# Fitting a nanobody to RodA

The surface this nanobody covers on its target, the rod shape-determining protein RodA from Neisseriaceae, comprises an alanine-rich helix, a strand bearing a glutamate, and loops with charged side chains and accessible backbone.

Target sequence, possibly a single domain: MLIEENKTDETLSLTAYRAGAIEAGGKTYTAPIIWRNGKIEAMNVQTPSELTAADLFQTTSESDSLPEVIIIGTGEKQKFLHPKIAAELAAQGIGLECMNTASACRTLVLLQGEGRSVWAWLWV

Starting nanobody: EVQLLESGGGLVQPGGSLRLSCAASGFSLSDYLISWVRQAPGKGPEWVSGITAILGDTYYADSVKGRFTISRDNSKNTLYLQMNSLRAEDTAVYYCARRDPGSRTPGFHYRGQGTLVTVSS

Every structure and every gain or loss in binding described here comes from computation, not experiment. Numbering runs sequentially along each chain and follows no antibody scheme. Each design makes substitutions in the incumbent, the best binder so far, whose three binding loops are CDR1, CDR2 and CDR3.

## The strand and the end of the helix

What happens with I54L and F108L, when binder Ile54 lies against target Glu97 and binder Phe108 against target Ala91 and Gly93? The pair is predicted to destabilize the complex. Leu54 keeps the backbone hydrogen bond to Glu97, but Leu108 reaches only Gly93. Reduced cover of the helix may be the cost.

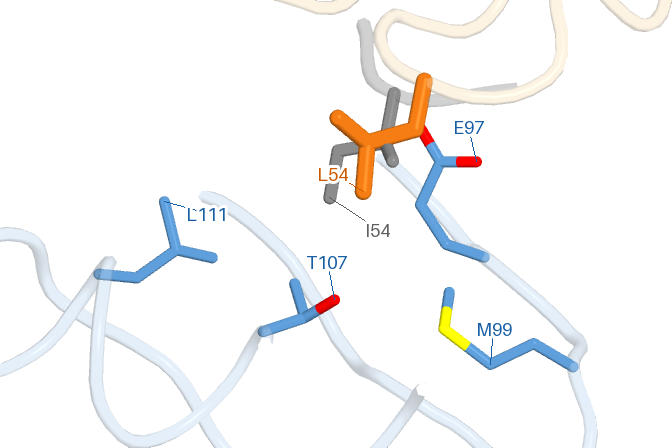
I54L near target Glu97 and Met99, with the old side chain gray, the new one orange and target residues blue. In every panel, a dashed line is a polar contact in that particular model; the text counts only contacts that most of the models share.

Binder Arg99 touches target Leu66 and Gly93, and binder Pro106 touches target Leu66 and Gln92, so how do R99L and P106T fare? By the model, this design is far less likely to bind. It cannot be placed reliably, so contacts offer no explanation.

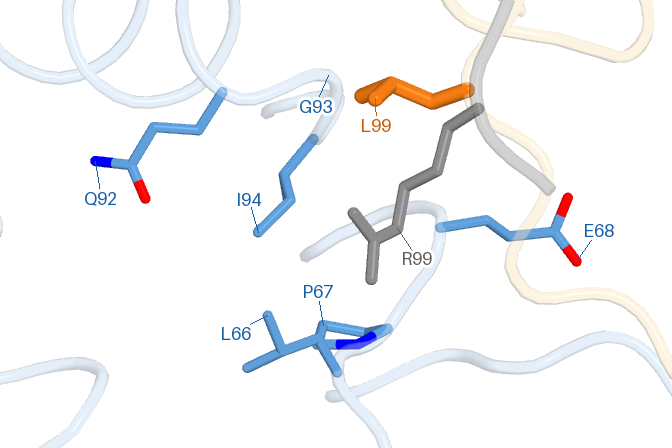
R99L, overlaid on the earlier pose, near target Leu66, Pro67 and Gly93.

What about A53Y and G107N, at positions whose backbones hydrogen-bond to target Glu97 and Gln92, respectively? The prediction is a less stable complex. Tyr53 keeps its bond, but Asn107 only grazes Gln92, and binder Tyr32 leaves target Arg116. Glycine may allow a backbone shape that the bond to Gln92 needs.

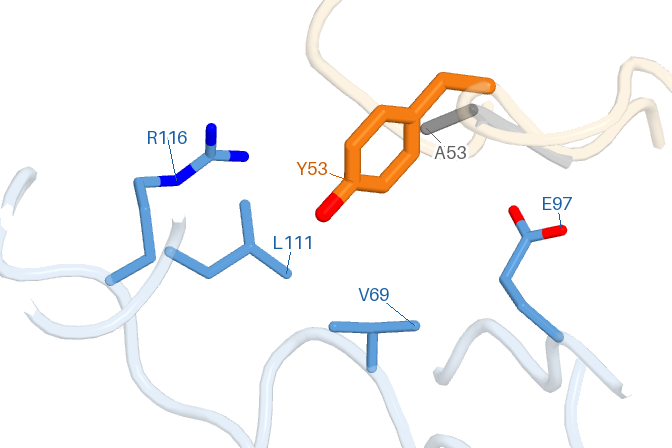
A53Y beside target Glu97, Leu111 and Arg116.

Binder Arg104 bonds to the backbone of target Ser63 and touches Asp64, while binder Phe108 covers the helix end. What follows from R104K and F108Y? They are predicted to stabilize the complex, and this design becomes the incumbent. Lys104 merely brushes the target loop, whereas Tyr108 hydrogen-bonds to the backbone of target Ala90. Adding a hydroxyl while keeping the ring is a plausible benefit, though neither substitution is tested alone.

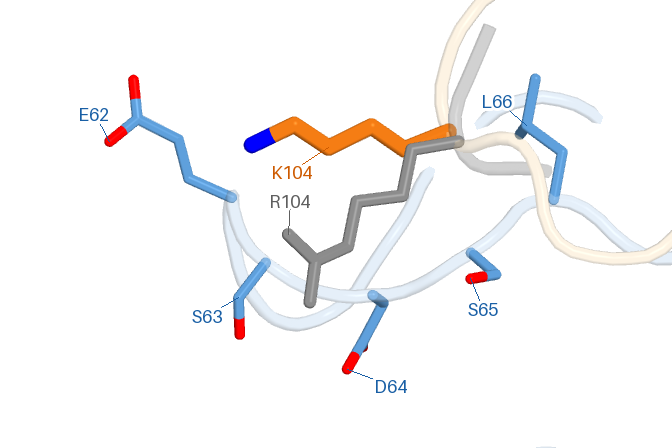
R104K along the target loop from Glu62 to Leu66.

## The loops around target Leu66 and Glu68

How does the incumbent take T58A and P106G, given that Thr58 has no lasting contact and Pro106 rests against target Leu66 and Gln92? The model finds binding more likely, and both substitutions carry forward. Ala58 stays uninvolved, Gly106 makes little contact, and binder Gly102 and Ser103 lose their backbone bonds to the target. However, binder Arg99 now bonds to the backbones of target Leu66, Pro67 and Gly93. A more flexible CDR3 may let the arginine settle among these carbonyls.

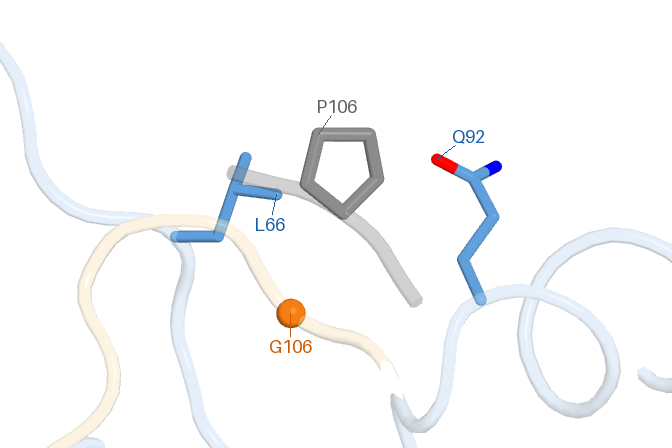
P106G beside target Leu66 and Gln92.

With Arg99 so placed and Ala53 bonded to target Glu97, what do A53Y and R99K do? Together they are predicted to destabilize the complex. Tyr53 retains its backbone bond, but Lys99 only skims the arginine's partners. Lysine keeps the charge yet probably cannot bridge several carbonyls as the broad guanidinium group does.

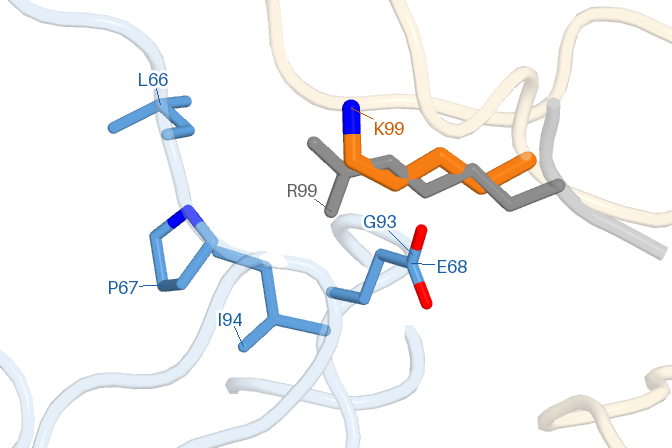
R99K among target Leu66, Pro67, Glu68 and Gly93.

Binder Tyr32 now leans on target Glu68 and Arg116, and binder Gly107 bonds to target Gln92. Where do Y32G and G107T lead? Binding becomes less likely, by the model. Both new residues make only faint contact, and binder Thr52 loses its bond to target Glu97. Removing the ring may matter, and replacing Gly107 again coincides with losing its backbone bond.

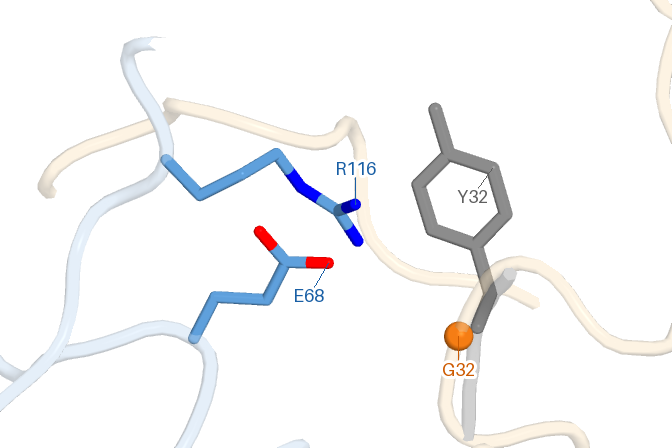
Y32G facing target Glu68 and Arg116.

What comes of D57N and P101R, where Asp57 has no regular partner and Pro101 touches target Glu68? This design is predicted to stabilize the complex and takes over as incumbent. Asn57 remains uninvolved, while Arg101 forms a salt bridge with Glu68 and lies against target Arg116. Attraction to the glutamate plausibly outweighs repulsion between the arginines, although D57N could also contribute by removing a negative charge.

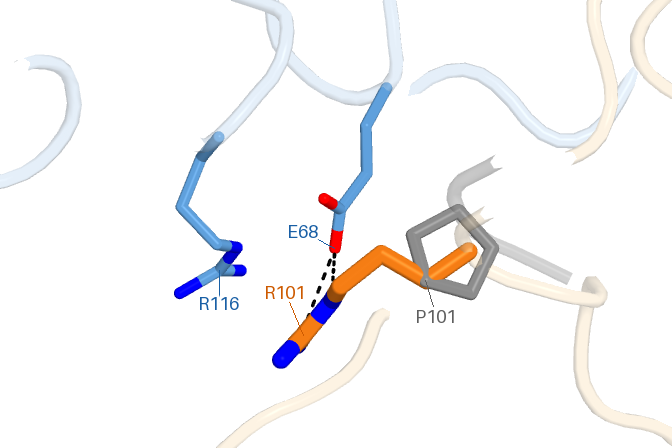
P101R with target Glu68 and Arg116.

Suppose R101Q and Y108T replace that salt-bridging arginine and the tyrosine bonded to target Ala90: what then? A large destabilization is predicted. Gln101 hydrogen-bonds to target Glu68 and the backbone of Gly115, but Thr108 finds no steady partner, and binder Arg99 loses its bond to target Gly93. The new neutral bonds apparently cannot repay the combined loss of charge and aromatic reach.

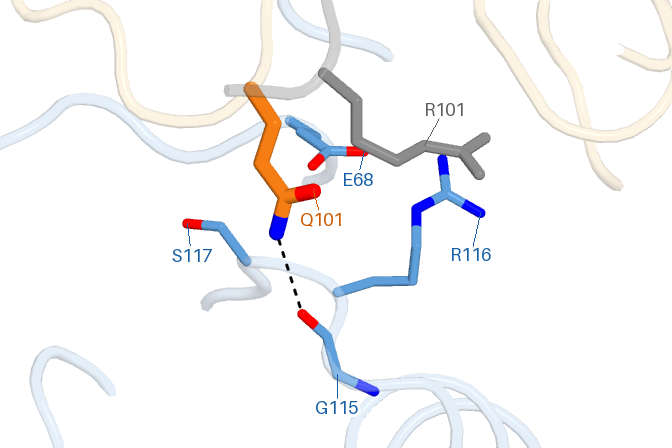
R101Q near target Glu68, Gly115 and Arg116.

## Around target Ala90 and Gly93

How do I54L and Y108L fare, with Ile54 touching target Glu97 and Thr107, and Tyr108 bonded to target Ala90? The design is less likely to bind, by the model. Leu54 loses Thr107, binder Leu55 leaves target Met99, and Leu108 has no hydroxyl to offer Ala90. The fit seems to loosen at both strand and helix.

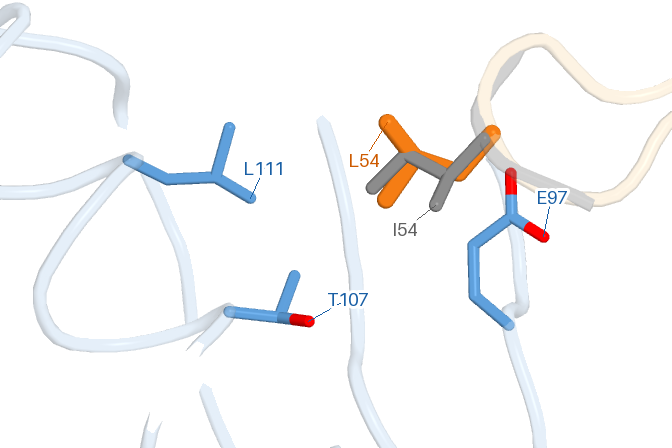
I54L near target Glu97, Thr107 and Leu111.

Binder Ser35 and Thr105 only graze target Ala90 and Leu66, respectively, so what is the effect of S35R and T105G? They are predicted to destabilize the complex greatly. Arg35 gains a bond to the backbone of target Ala91, but the binder shifts, losing contacts with target Ile94 and Pro83 and a backbone bond between its Lys104 and target Leu66. The long arginine may need more room than this site offers.

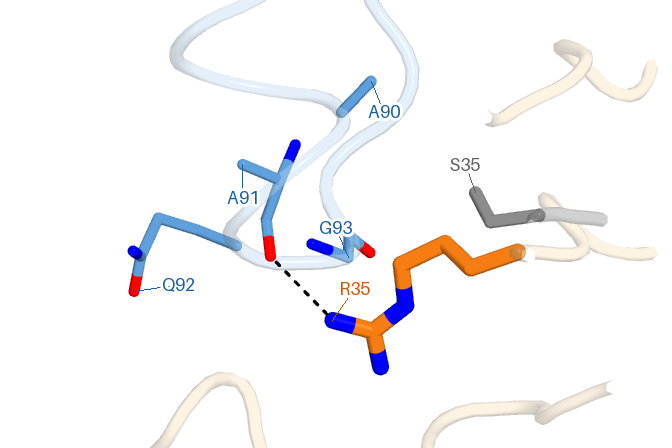
S35R beside target Ala90 through Gly93.

What if L33V shortens the leucine lying against target Ala90, Gly93 and Ile94, while R101P replaces the arginine paired with target Glu68? The model makes binding far less likely. Val33 keeps the same neighbours, but the salt bridge disappears, as do the bonds from binder Arg99 to target Leu66 and Gly93. That points toward the proline without clearing the valine.

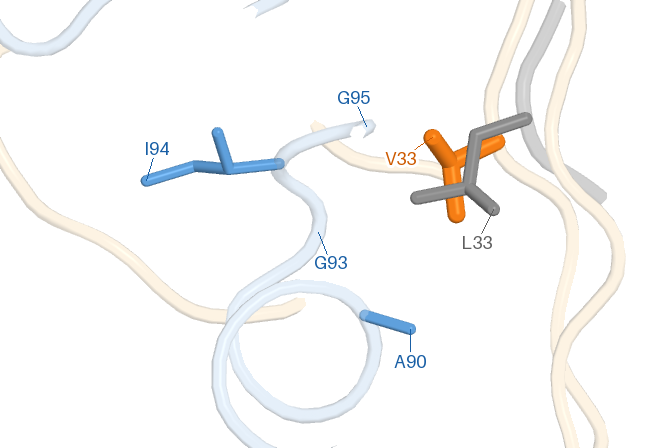
L33V against target Ala90, Gly93 and Ile94.

Binder Thr52 hydrogen-bonds to target Glu97, and binder Lys104 touches target Ser65 and pairs its backbone with Leu66. What do T52K and K104H bring? The predicted result is a much less stable complex. No dependable binding arrangement emerges, leaving the cause open.

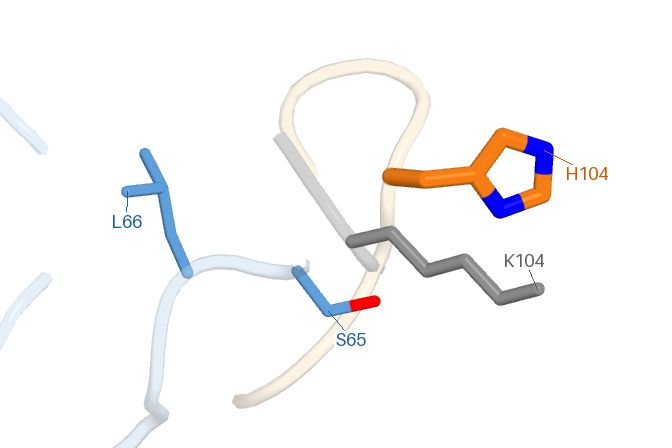
K104H, overlaid on the earlier pose, beside target Ser65 and Leu66.

How do R101H and Y108I compare with the arginine at target Glu68 and the tyrosine at target Ala90? By the model, the design is much less likely to bind. His101 hydrogen-bonds to Glu68, Ile108 makes no lasting contact, and binder Arg99 loses its bond to target Gly93. Mostly neutral histidine probably replaces a salt bridge poorly, and isoleucine lacks tyrosine's length and hydroxyl.

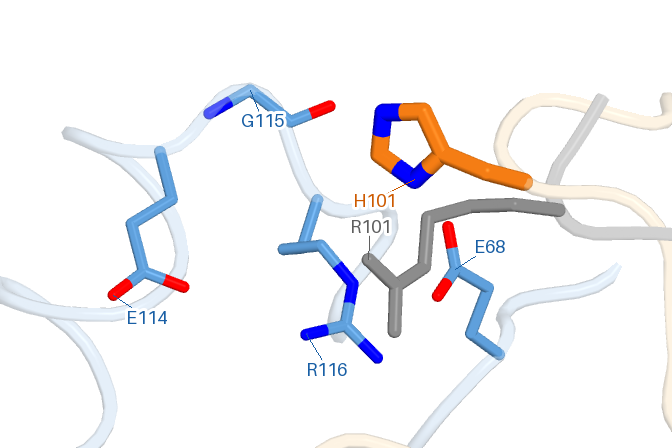
R101H near target Glu68, Gly115 and Arg116.

## Target Glu97 and the surrounding surface

What happens when L33F enlarges the side chain against target Ala90, Gly93 and Ile94, and I54A trims the one against target Glu97 and Thr107? The pair is predicted to destabilize the complex severely. Phe33 adds contact with target Gly95, yet binder Ala53 and Leu55 lose their backbone bonds to Glu97, and binder Trp47 leaves target Ala91. Either added bulk or lost support could unseat CDR2.

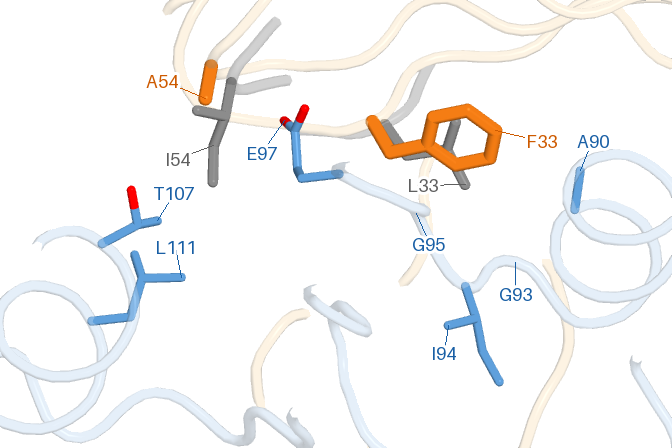
L33F and I54A with target Ala90, Gly95, Glu97 and Thr107.

Binder Thr52 and the backbone of Ile54 both bond to target Glu97, so what follows from T52L and I54N? Binding is far less likely, according to the model. Leu52 meets target Gly95, Asn54 scarcely reaches Glu97, and the bonds from binder positions 52 to 55 all vanish. Leucine has no hydroxyl for the carboxylate, and polar asparagine may not seat the loop as isoleucine does.

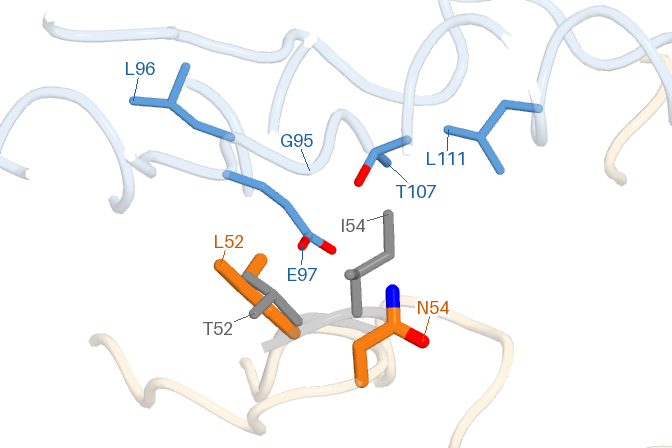
I54N and T52L near target Gly95, Glu97 and Thr107.

What of Y32L and R101Q, now that Tyr32 only brushes target Glu68 while Arg101 pairs with its charge? This design is predicted to destabilize the complex. Leu32 has no steady partner, and Gln101 makes only glancing contact with target Glu68 and Gly115. The missing salt bridge is a likely cause. The larger setback when R101Q accompanies Y108T suggests that Tyr108 matters more than Tyr32.

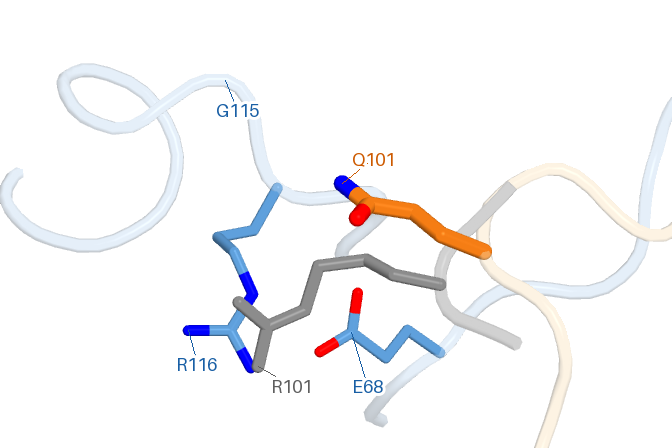
R101Q beside target Glu68, Gly115 and Arg116.

Binder Tyr59 covers target Pro83, Ala86 and Ala87, and binder Arg99 bridges the backbones of target Leu66, Pro67 and Gly93. How do Y59I and R99Y fare? The model rates binding as far less likely. With no trustworthy placement, the contacts cannot say why, though tyrosine would not be expected to reproduce arginine's bonding pattern.

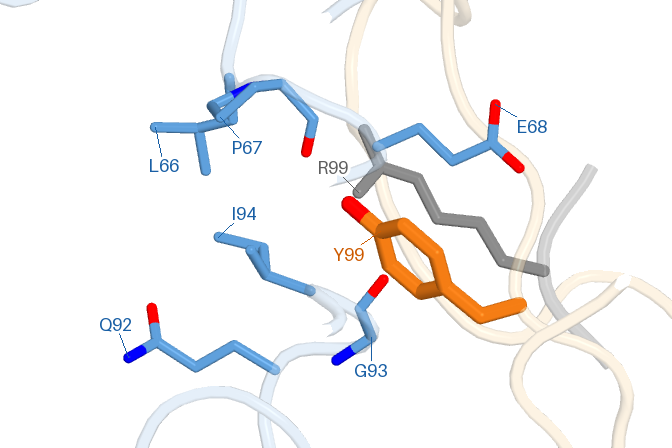
R99Y, overlaid on the earlier pose, near target Leu66, Pro67 and Gly93.

## The whole interface

The best design carries D57N, T58A, P101R, R104K, P106G and F108Y. By the model, it is far more likely to bind than the starting nanobody, and its interface is predicted with confidence.

Final nanobody: EVQLLESGGGLVQPGGSLRLSCAASGFSLSDYLISWVRQAPGKGPEWVSGITAILGNAYYADSVKGRFTISRDNSKNTLYLQMNSLRAEDTAVYYCARRDRGSKTGGYHYRGQGTLVTVSS

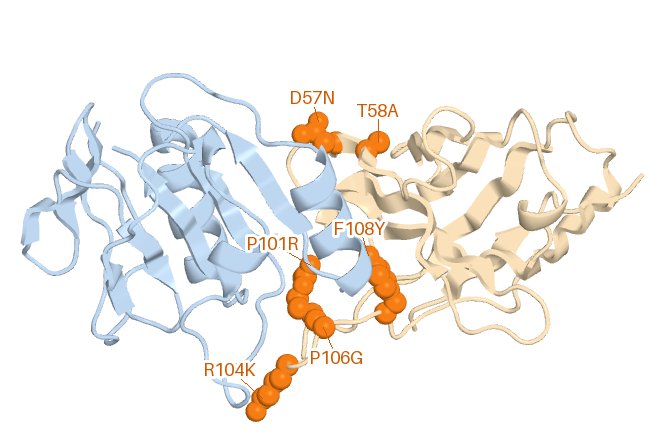
The final complex, with the target pale blue, the binder pale orange and side chains that differ from the start as orange spheres.

Along the target's helix and adjoining turn, the predictions favor hydrophobic cover from binder Leu33, Trp47 and Tyr59, plus a tyrosine at 108 that reaches the backbone of target Ala90. At target Glu97, they favor a small hydroxyl side chain at binder position 52 and backbone bonds from 53 to 55, with isoleucine at 54. Toward the target's loops, they favor arginine at binder position 99 for backbone carbonyls, arginine at 101 for target Glu68, and glycines at binder positions 106 and 107.

Because the substitutions come in pairs, these preferences are inferences. They argue against extra bulk at binder positions 33, 35 and 53, neutral residues at 101, nonaromatic residues at 108, and any new contact that costs the hydrogen bonds around target Glu97.